# A nanobody against Flavobacterium LptC

The target is the LPS export ABC transporter periplasmic protein LptC from Flavobacterium, possibly just one domain of it.

Target sequence: MKKLFLLILIGTSFGAYCQKKKPAAKTSAAKTVLTKSGDLSAELSERKDNYRFYVITGKDTLTAKTISKQNGAPTNVKITPFNGGTAKLQAISWVEKKTVGDAKSKLENISETHTEVWDAATKTRVYENVQMVNNISEVVWLDPNKTASKTVEKIKRDGCECSINPDGDIVLKNKTQESRLKYDPVTQKFVPRK

Starting nanobody, numbered sequentially along the chain: QVQLQESGGGLVQAGGSLRLSCTASGRTYYVKSMGWFRQAPGKEREFVATVSLSLGSTDYADSVKGRFTISRDNAKNTVYLQMNSLKPEDTAVYYCAANSSSLVDFAAAYAYWGQGTQVTVSS

In silico complex, binder last:
């Protein structure tokens, strides 16, 4: 239990830049419950310079991540129970949005759809996926002296679209492939369905 | 964009050991797993090992199980492949790969690739 809690705090980012100092400040903003299903809740805490997004079961924090206030709070937060064979699973999904660059040269509006799957009995994360959709607006010069330009709009997708079928399989799609994964409750892994 | 930089390849005698490393840079927030593939001359690229960066779970090709160990150092955005008891058939270019999903034993799931590092095992 305490190892899991510590691991969750460390696993919020590369570089493990955890705050060691206990805050002595007056109350941080209260946690807001974004959604609940079964034993799991998705919660958001506003901090001085960022948001902390949590997945919580009872008193245990299963995962936590830091989100810049410049990007806003996560949206479209859902917890969806489903069965992977005999295992009771819960899918947690949410969207993060960010804007990069500037309109005078290249502007990127990035939408990230995050999916995590948790095994309810073991309280462990057994799957995760991120799909990025990038709406790009770019100024392209028509001549080498930059006297004429046009704005080109395009959409780039990175990673796979992740969906959960009614039978409990995960379907991953990109431009060229679709893959179907089944849950093996013995190994606690999603594996390719042949 | 994510950039992957491999190191640690080289020439080693059979029975020897090498340790490969791969460091991710750029938009690494999206990287959920990293792994290794290899390609010998005239052969298809094959899966070697993978690790989920947040979950810590690992998977290995049967041909390397018990000899190779993949590990991670999240503080350095780096994964390692410790290769022990090397055999001439382990000779290949080893590629680091990364993806935004925690399932990882097929190449099409991997969006980001390193340039490769040569491993040569002499008999």
């Amino acid at each position: 239990m305490k190892k899991l809690f510590l691991l969750i705090l460390i696993g919020t980012s590369f570089g493990a830049y955890c705050q060691k100092k206990k805050p002595a400040a007056k109350t941080s903003a209260a946690k807001t419950v974004l959604t609940k299903s079964g034993d799991l809740s998705a919660e958001l805490s506003e901090r001085k310079d960022n948001y902390r997004f949590y997945v919580i079961t009872g008193k245990d924090t299963l995962t936590a991540k830091t989100i810049s206030k410049q990007n806003g709070a996560p949206t479209n937060v859902k917890i969806t129970p489903f069965n992977g064979g005999t295992a009771k699973l819960q899918a947690i999904s949410w969207v993060e949005k960010k804007t990069v660059g500037d309109a005078k040269s290249k502007l990127e509006n990035i939408s990230e759809t995050h999916t995590e799957v948790w095994d309810a009995a073991t309280k462990t994360r057994v799957y995760e996926n991120v799909q990025m959709v990038n709406n790009i607006s770019e100024v392209v010069w028509l001549d080498p002296n930059k006297t004429a330009s046009k704005t080109v709009e395009k959409i780039k997708r990175d990673g796979c679209e992740c969906s959960i079928n009614p039978d409990g399989d995960i379907v991953l799609k990109n431009k060229t492939q679709e893959s179907r994964l089944k849950y093996d409750p013995v190994t606690q892994k999603f594996v390719p369905r042949k | 964009q994510v950039q992957l930089q491999e190191s640690g390849g080289g020439l080693v005698q059979a029975g020897g050991s090498l340790r490969l490393s791969c460091t991710a840079s750029g938009r690494t927030y999206y990287v959920k797993s990293m792994g290794w593939f290899r390609q010998a001359p005239g052969k298809e690229r094959e899966f070697v090992a993978t690790v989920s960066l947040s979950l810590g779970s690992t998977d290995y090709a049967d041909s390397v199980k018990g000899r190779f160990t993949i590990s991670r150092d999240n503080a350095k955005n780096t994964v390692y492949l410790q290769m022990n008891s090397l055999k001439p058939e382990d000779t290949a270019v080893y590629y680091c790969a990364a993806n935004s999903s925690s399932l990882v034993d097929f190449a099409a799931a991997y969006a980001y690739w390193g340039q490769g590092t040569q491993v040569t095992v002499s008999s």

Every structure and outcome here is a computed prediction, untested by experiment.

## CDR1, CDR2 and the strand at target residues 125–132

We begin with Y30->I/L55->P. In the binder's CDR1, Y30 hydrogen-bonds to target E112 and lies against M132, while L55 in CDR2 rests on target R125 and V126. The predicted consequence for complex formation is a large loss. No reliable pose emerges. Proline may distort CDR2, but we cannot separate the two changes.

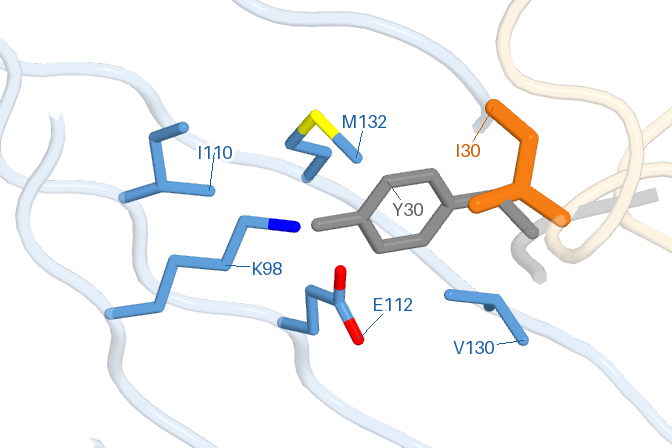
Y30->I near target E112, V130 and M132, with the old side chain gray, the new one orange and target residues blue. Each close-up shows one of several predicted models, with close polar atoms joined by dashes; some don't hold up in repeat predictions, and the text doesn't count them.

Back on the starting design, we try K32->Q/S100->I. K32 in CDR1 touches target E128 and V130, and S100 in CDR3 bonds to the backbone of target V130 through both its backbone and its hydroxyl. The pair seems to diminish predicted affinity sharply, leaving no trustworthy pose. Losing a positive charge beside E128 could matter, as could branching so near the paired backbones.

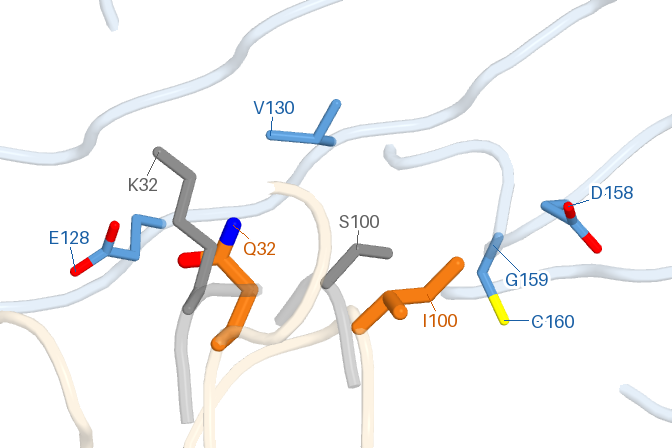
S100->I and K32->Q near target E128, V130 and D158.

Next is S101->L, at a CDR3 serine that only brushes target Y127, E128, N129 and L172. With this change, the binder is predicted to grip far worse. The model cannot place it with confidence, perhaps because leucine crowds the spot where CDR3 meets the target strand.

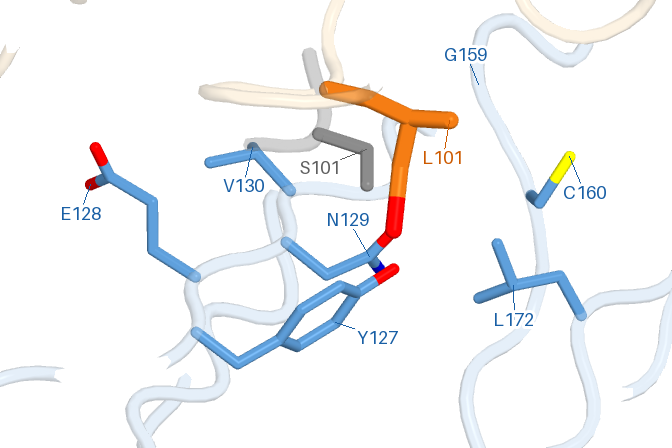
S101->L near target Y127, N129 and L172.

## CDR3 and the surface around target S179

F106->W enlarges a CDR3 ring that sits against target S179 and P192. This change favors binding in the model, and the mutant becomes the current lead. Tryptophan contacts target Q177 and S179, and binder Y29 now reaches target K98. The broader ring may cover this partly polar surface better.

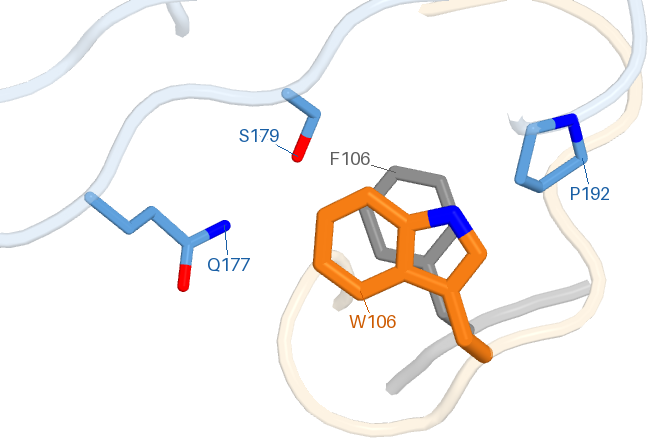
F106->W near target Q177, S179 and P192.

Now we make S101->A/S102->N. In the current lead, S101 hydrogen-bonds to target N129, while S102 leans on target Y127 and bonds to the backbone of E128. This variant's predicted grip is far looser than before, with no dependable pose. Both hydroxyls are gone, which may weaken the pairing with the strand.

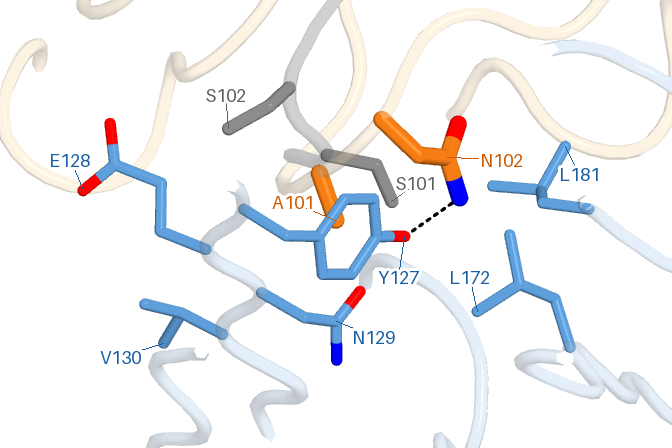
S102->N and S101->A near target Y127, E128 and N129.

Y30->F/W106->Y swaps two aromatics: Y30, now against target V130 and M132, and W106, against target Q177 and S179. For complex formation, the model predicts a loss. F30 adds contact with target D158, and Y106 hydrogen-bonds to target S179 and reaches L181 and P192, but leaves Q177. These contacts do not readily explain the decline.

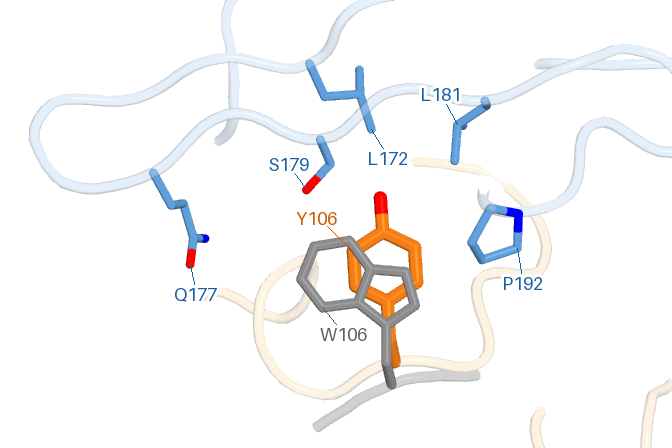
W106->Y near target Q177, S179, L181 and P192.

## Around target E108, E112 and V130

R27->L/S100->G replaces the CDR1 arginine that forms a salt bridge with target E108, and the serine bonded to target V130. The pair seems to lower predicted affinity. L27 finds no lasting partner, and G100 keeps only the backbone bond. Binder Y29 and T58 also let go of target K98 and K189. The missing salt bridge is a plausible cause, though glycine may loosen CDR3 too.

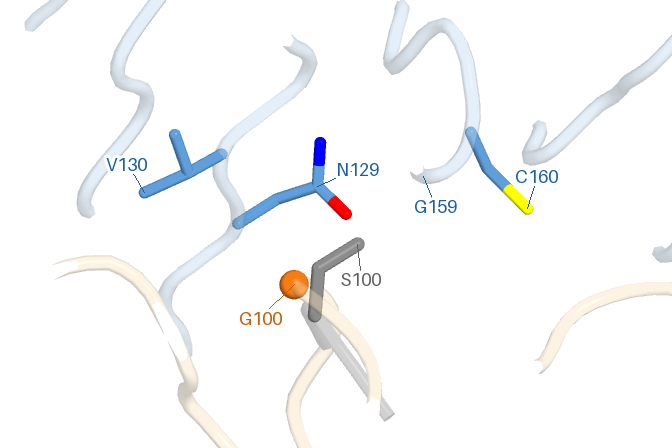
S100->G near target N129, V130 and G159.

Y30->N removes the ring lying on target V130 and M132. With it, the binder is expected to grip better, and this mutant becomes the current lead. N30 hydrogen-bonds to target E112 and still touches V130. Binder W106 gains contact with target L172, while Y29 loses K98. A short amide may suit the neighboring glutamate in this setting.

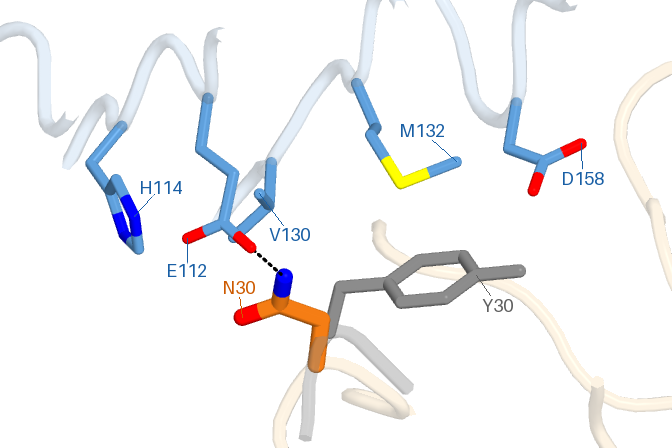
Y30->N near target E112, V130 and M132.

## CDR3 and target residues 158–192

In S101->Q/A108->L, the serine is the one bonded to target N129, and the CDR3 alanine makes a backbone hydrogen bond to target N174. These changes strongly disfavor modelled binding, and no credible pose remains. Either larger residue could be responsible, although crowding at 101 would agree with the leucine mutant.

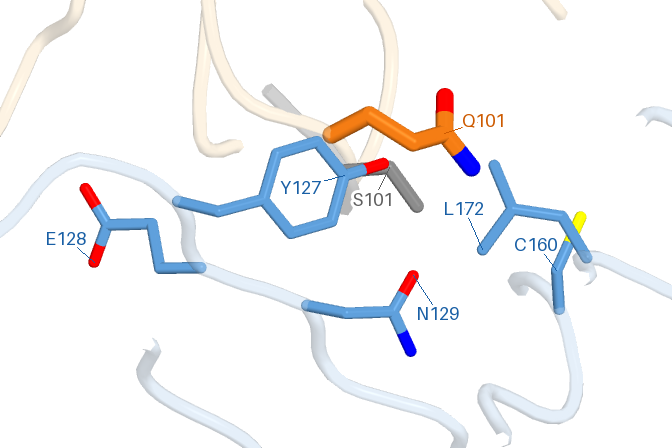
S101->Q near target Y127, N129 and L172.

Now consider N30->F/W106->L/A109->L/A111->D. N30 bonds to target E112, and W106 spreads over target C160, L172, N174, Q177 and S179. In CDR3, A109 grazes target C160 and N174, and A111 grazes D158 and G159. The variant's predicted grip is tighter than before, so all four changes enter the current lead.

F30 rests on target M132, and binder Y29 picks up contact with E112. L106 scarcely reaches target S179, but L109 settles on C160 and Q177, perhaps taking over from the tryptophan. D111 hydrogen-bonds to the backbone of target G159, despite sitting against the like charge of D158. No single change can claim the gain.

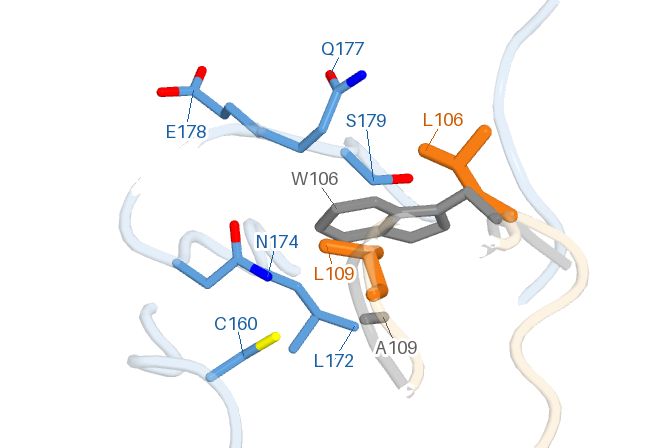
W106->L and A109->L near target C160, Q177 and S179.

L55->D/D105->Y alters the CDR2 leucine on target R125 and V126, and a CDR3 aspartate beside target P192. The computed consequence for complex formation is a gain, giving us a new current lead. D55 makes only faint contact with target R125, while Y105 covers L181 and P192. Binder L109 gains target K173, and K32 loses V130. An aromatic ring plausibly suits that nonpolar patch better than a carboxylate, though the two changes are not tested apart.

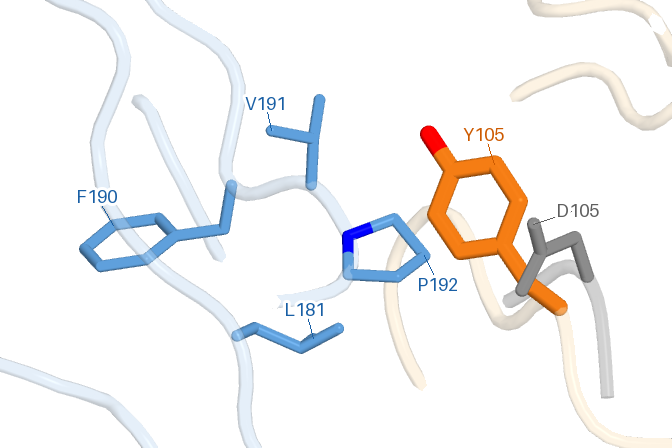
D105->Y near target L181, V191 and P192.

## Along the strand from target V126 to M132

S102->R lengthens the residue that touches target Y127 and bonds to the backbone of E128. It seems to leave predicted affinity intact, and the current lead stays. Arginine keeps the backbone pairing and trades the hydroxyl's bond for one to the backbone of target V126. Binder L103 gains target K189, while L109 and Y112 lose K173 and D158. Gains and losses may cancel, and the hydroxyl appears replaceable.

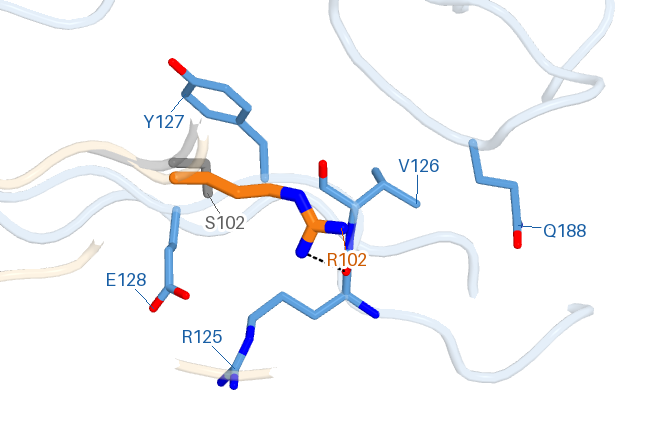
S102->R near target V126, Y127 and E128.

L103->F changes a CDR3 residue that merely skims target Y127, L181 and K189. With it, the binder is predicted to grip about the same, so we keep leucine. F103 lies against target K189 and makes a backbone hydrogen bond to Y127, but these additions apparently count for little.

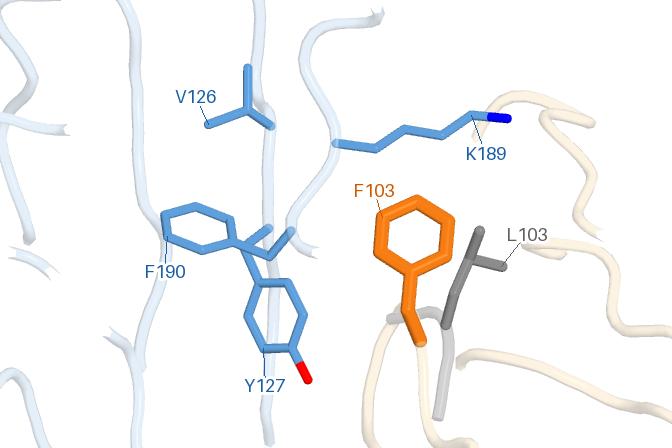
L103->F near target Y127 and K189.

S100->L returns to the serine bonded to target V130. Its influence on modelled binding is roughly neutral, and it is not carried forward. Leucine preserves the backbone bond and spreads onto target M132, D158 and G159, while binder L109 loses K173. The added surface may offset the missing hydroxyl. Size alone therefore seems unlikely to explain the earlier mutant with isoleucine here.

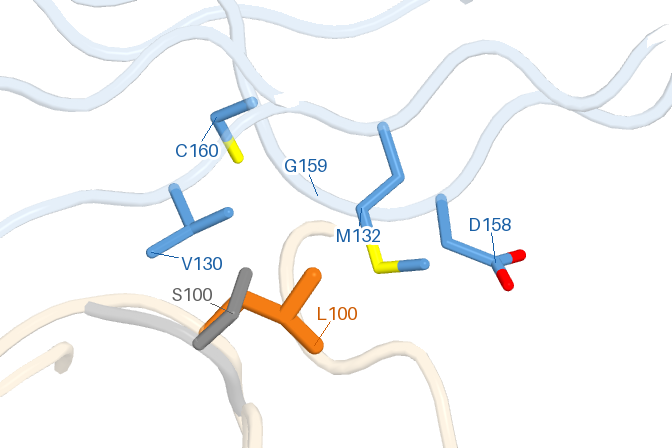
S100->L near target V130, M132 and D158.

In Y29->F/S102->P, the CDR1 tyrosine hydrogen-bonds to target K98 and E112, and the serine pairs with target E128. This variant's expected grip is much looser than before, and it has no convincing pose. Phenylalanine lacks the hydroxyl, and proline lacks the backbone NH used in strand pairing, so either could be the cause.

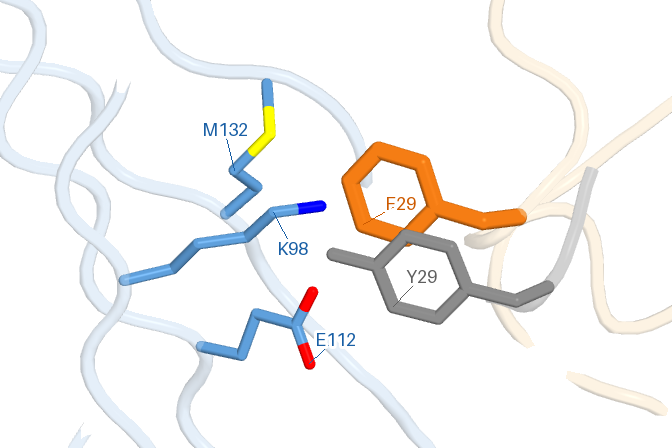
Y29->F near target K98, E112 and M132.

## The whole interface

The best design is the current lead, carrying Y30->F/L55->D/D105->Y/F106->L/A109->L/A111->D relative to the start. It is predicted to bind far better than the starting nanobody, with a confidently modelled interface.

Final sequence: QVQLQESGGGLVQAGGSLRLSCTASGRTYFVKSMGWFRQAPGKEREFVATVSLSDGSTDYADSVKGRFTISRDNAKNTVYLQMNSLKPEDTAVYYCAANSSSLVYLAALYDYWGQGTQVTVSS

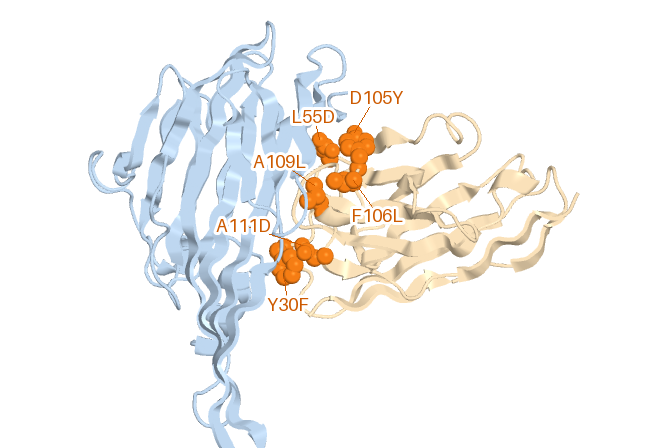
The final complex, with the target pale blue, the binder pale orange and side chains that differ from the start as orange spheres.

So what does this target want? The predictions favor backbone pairing of binder positions 100 and 102 with target V130 and E128. Leucine at 100 and arginine at 102 are each tolerated, but between them a small serine, bonded to target N129, is preferred.

The favored design surrounds this core with polar partners: binder R27 for target E108, Y29 for K98 and E112, K32 and S54 for E128, and Y112 for D158. It also covers target L181 and P192 with an aromatic at 105, and the C160 and Q177 region with leucine at 109. Position 30 can be polar or aromatic depending on context, and 106 need not be large in the design carrying L109.

Above all, the predictions argue against bulk at 101. With less certainty, since these changes come in pairs, they also argue against proline at 55 or 102 and against removing the charges of R27 and K32.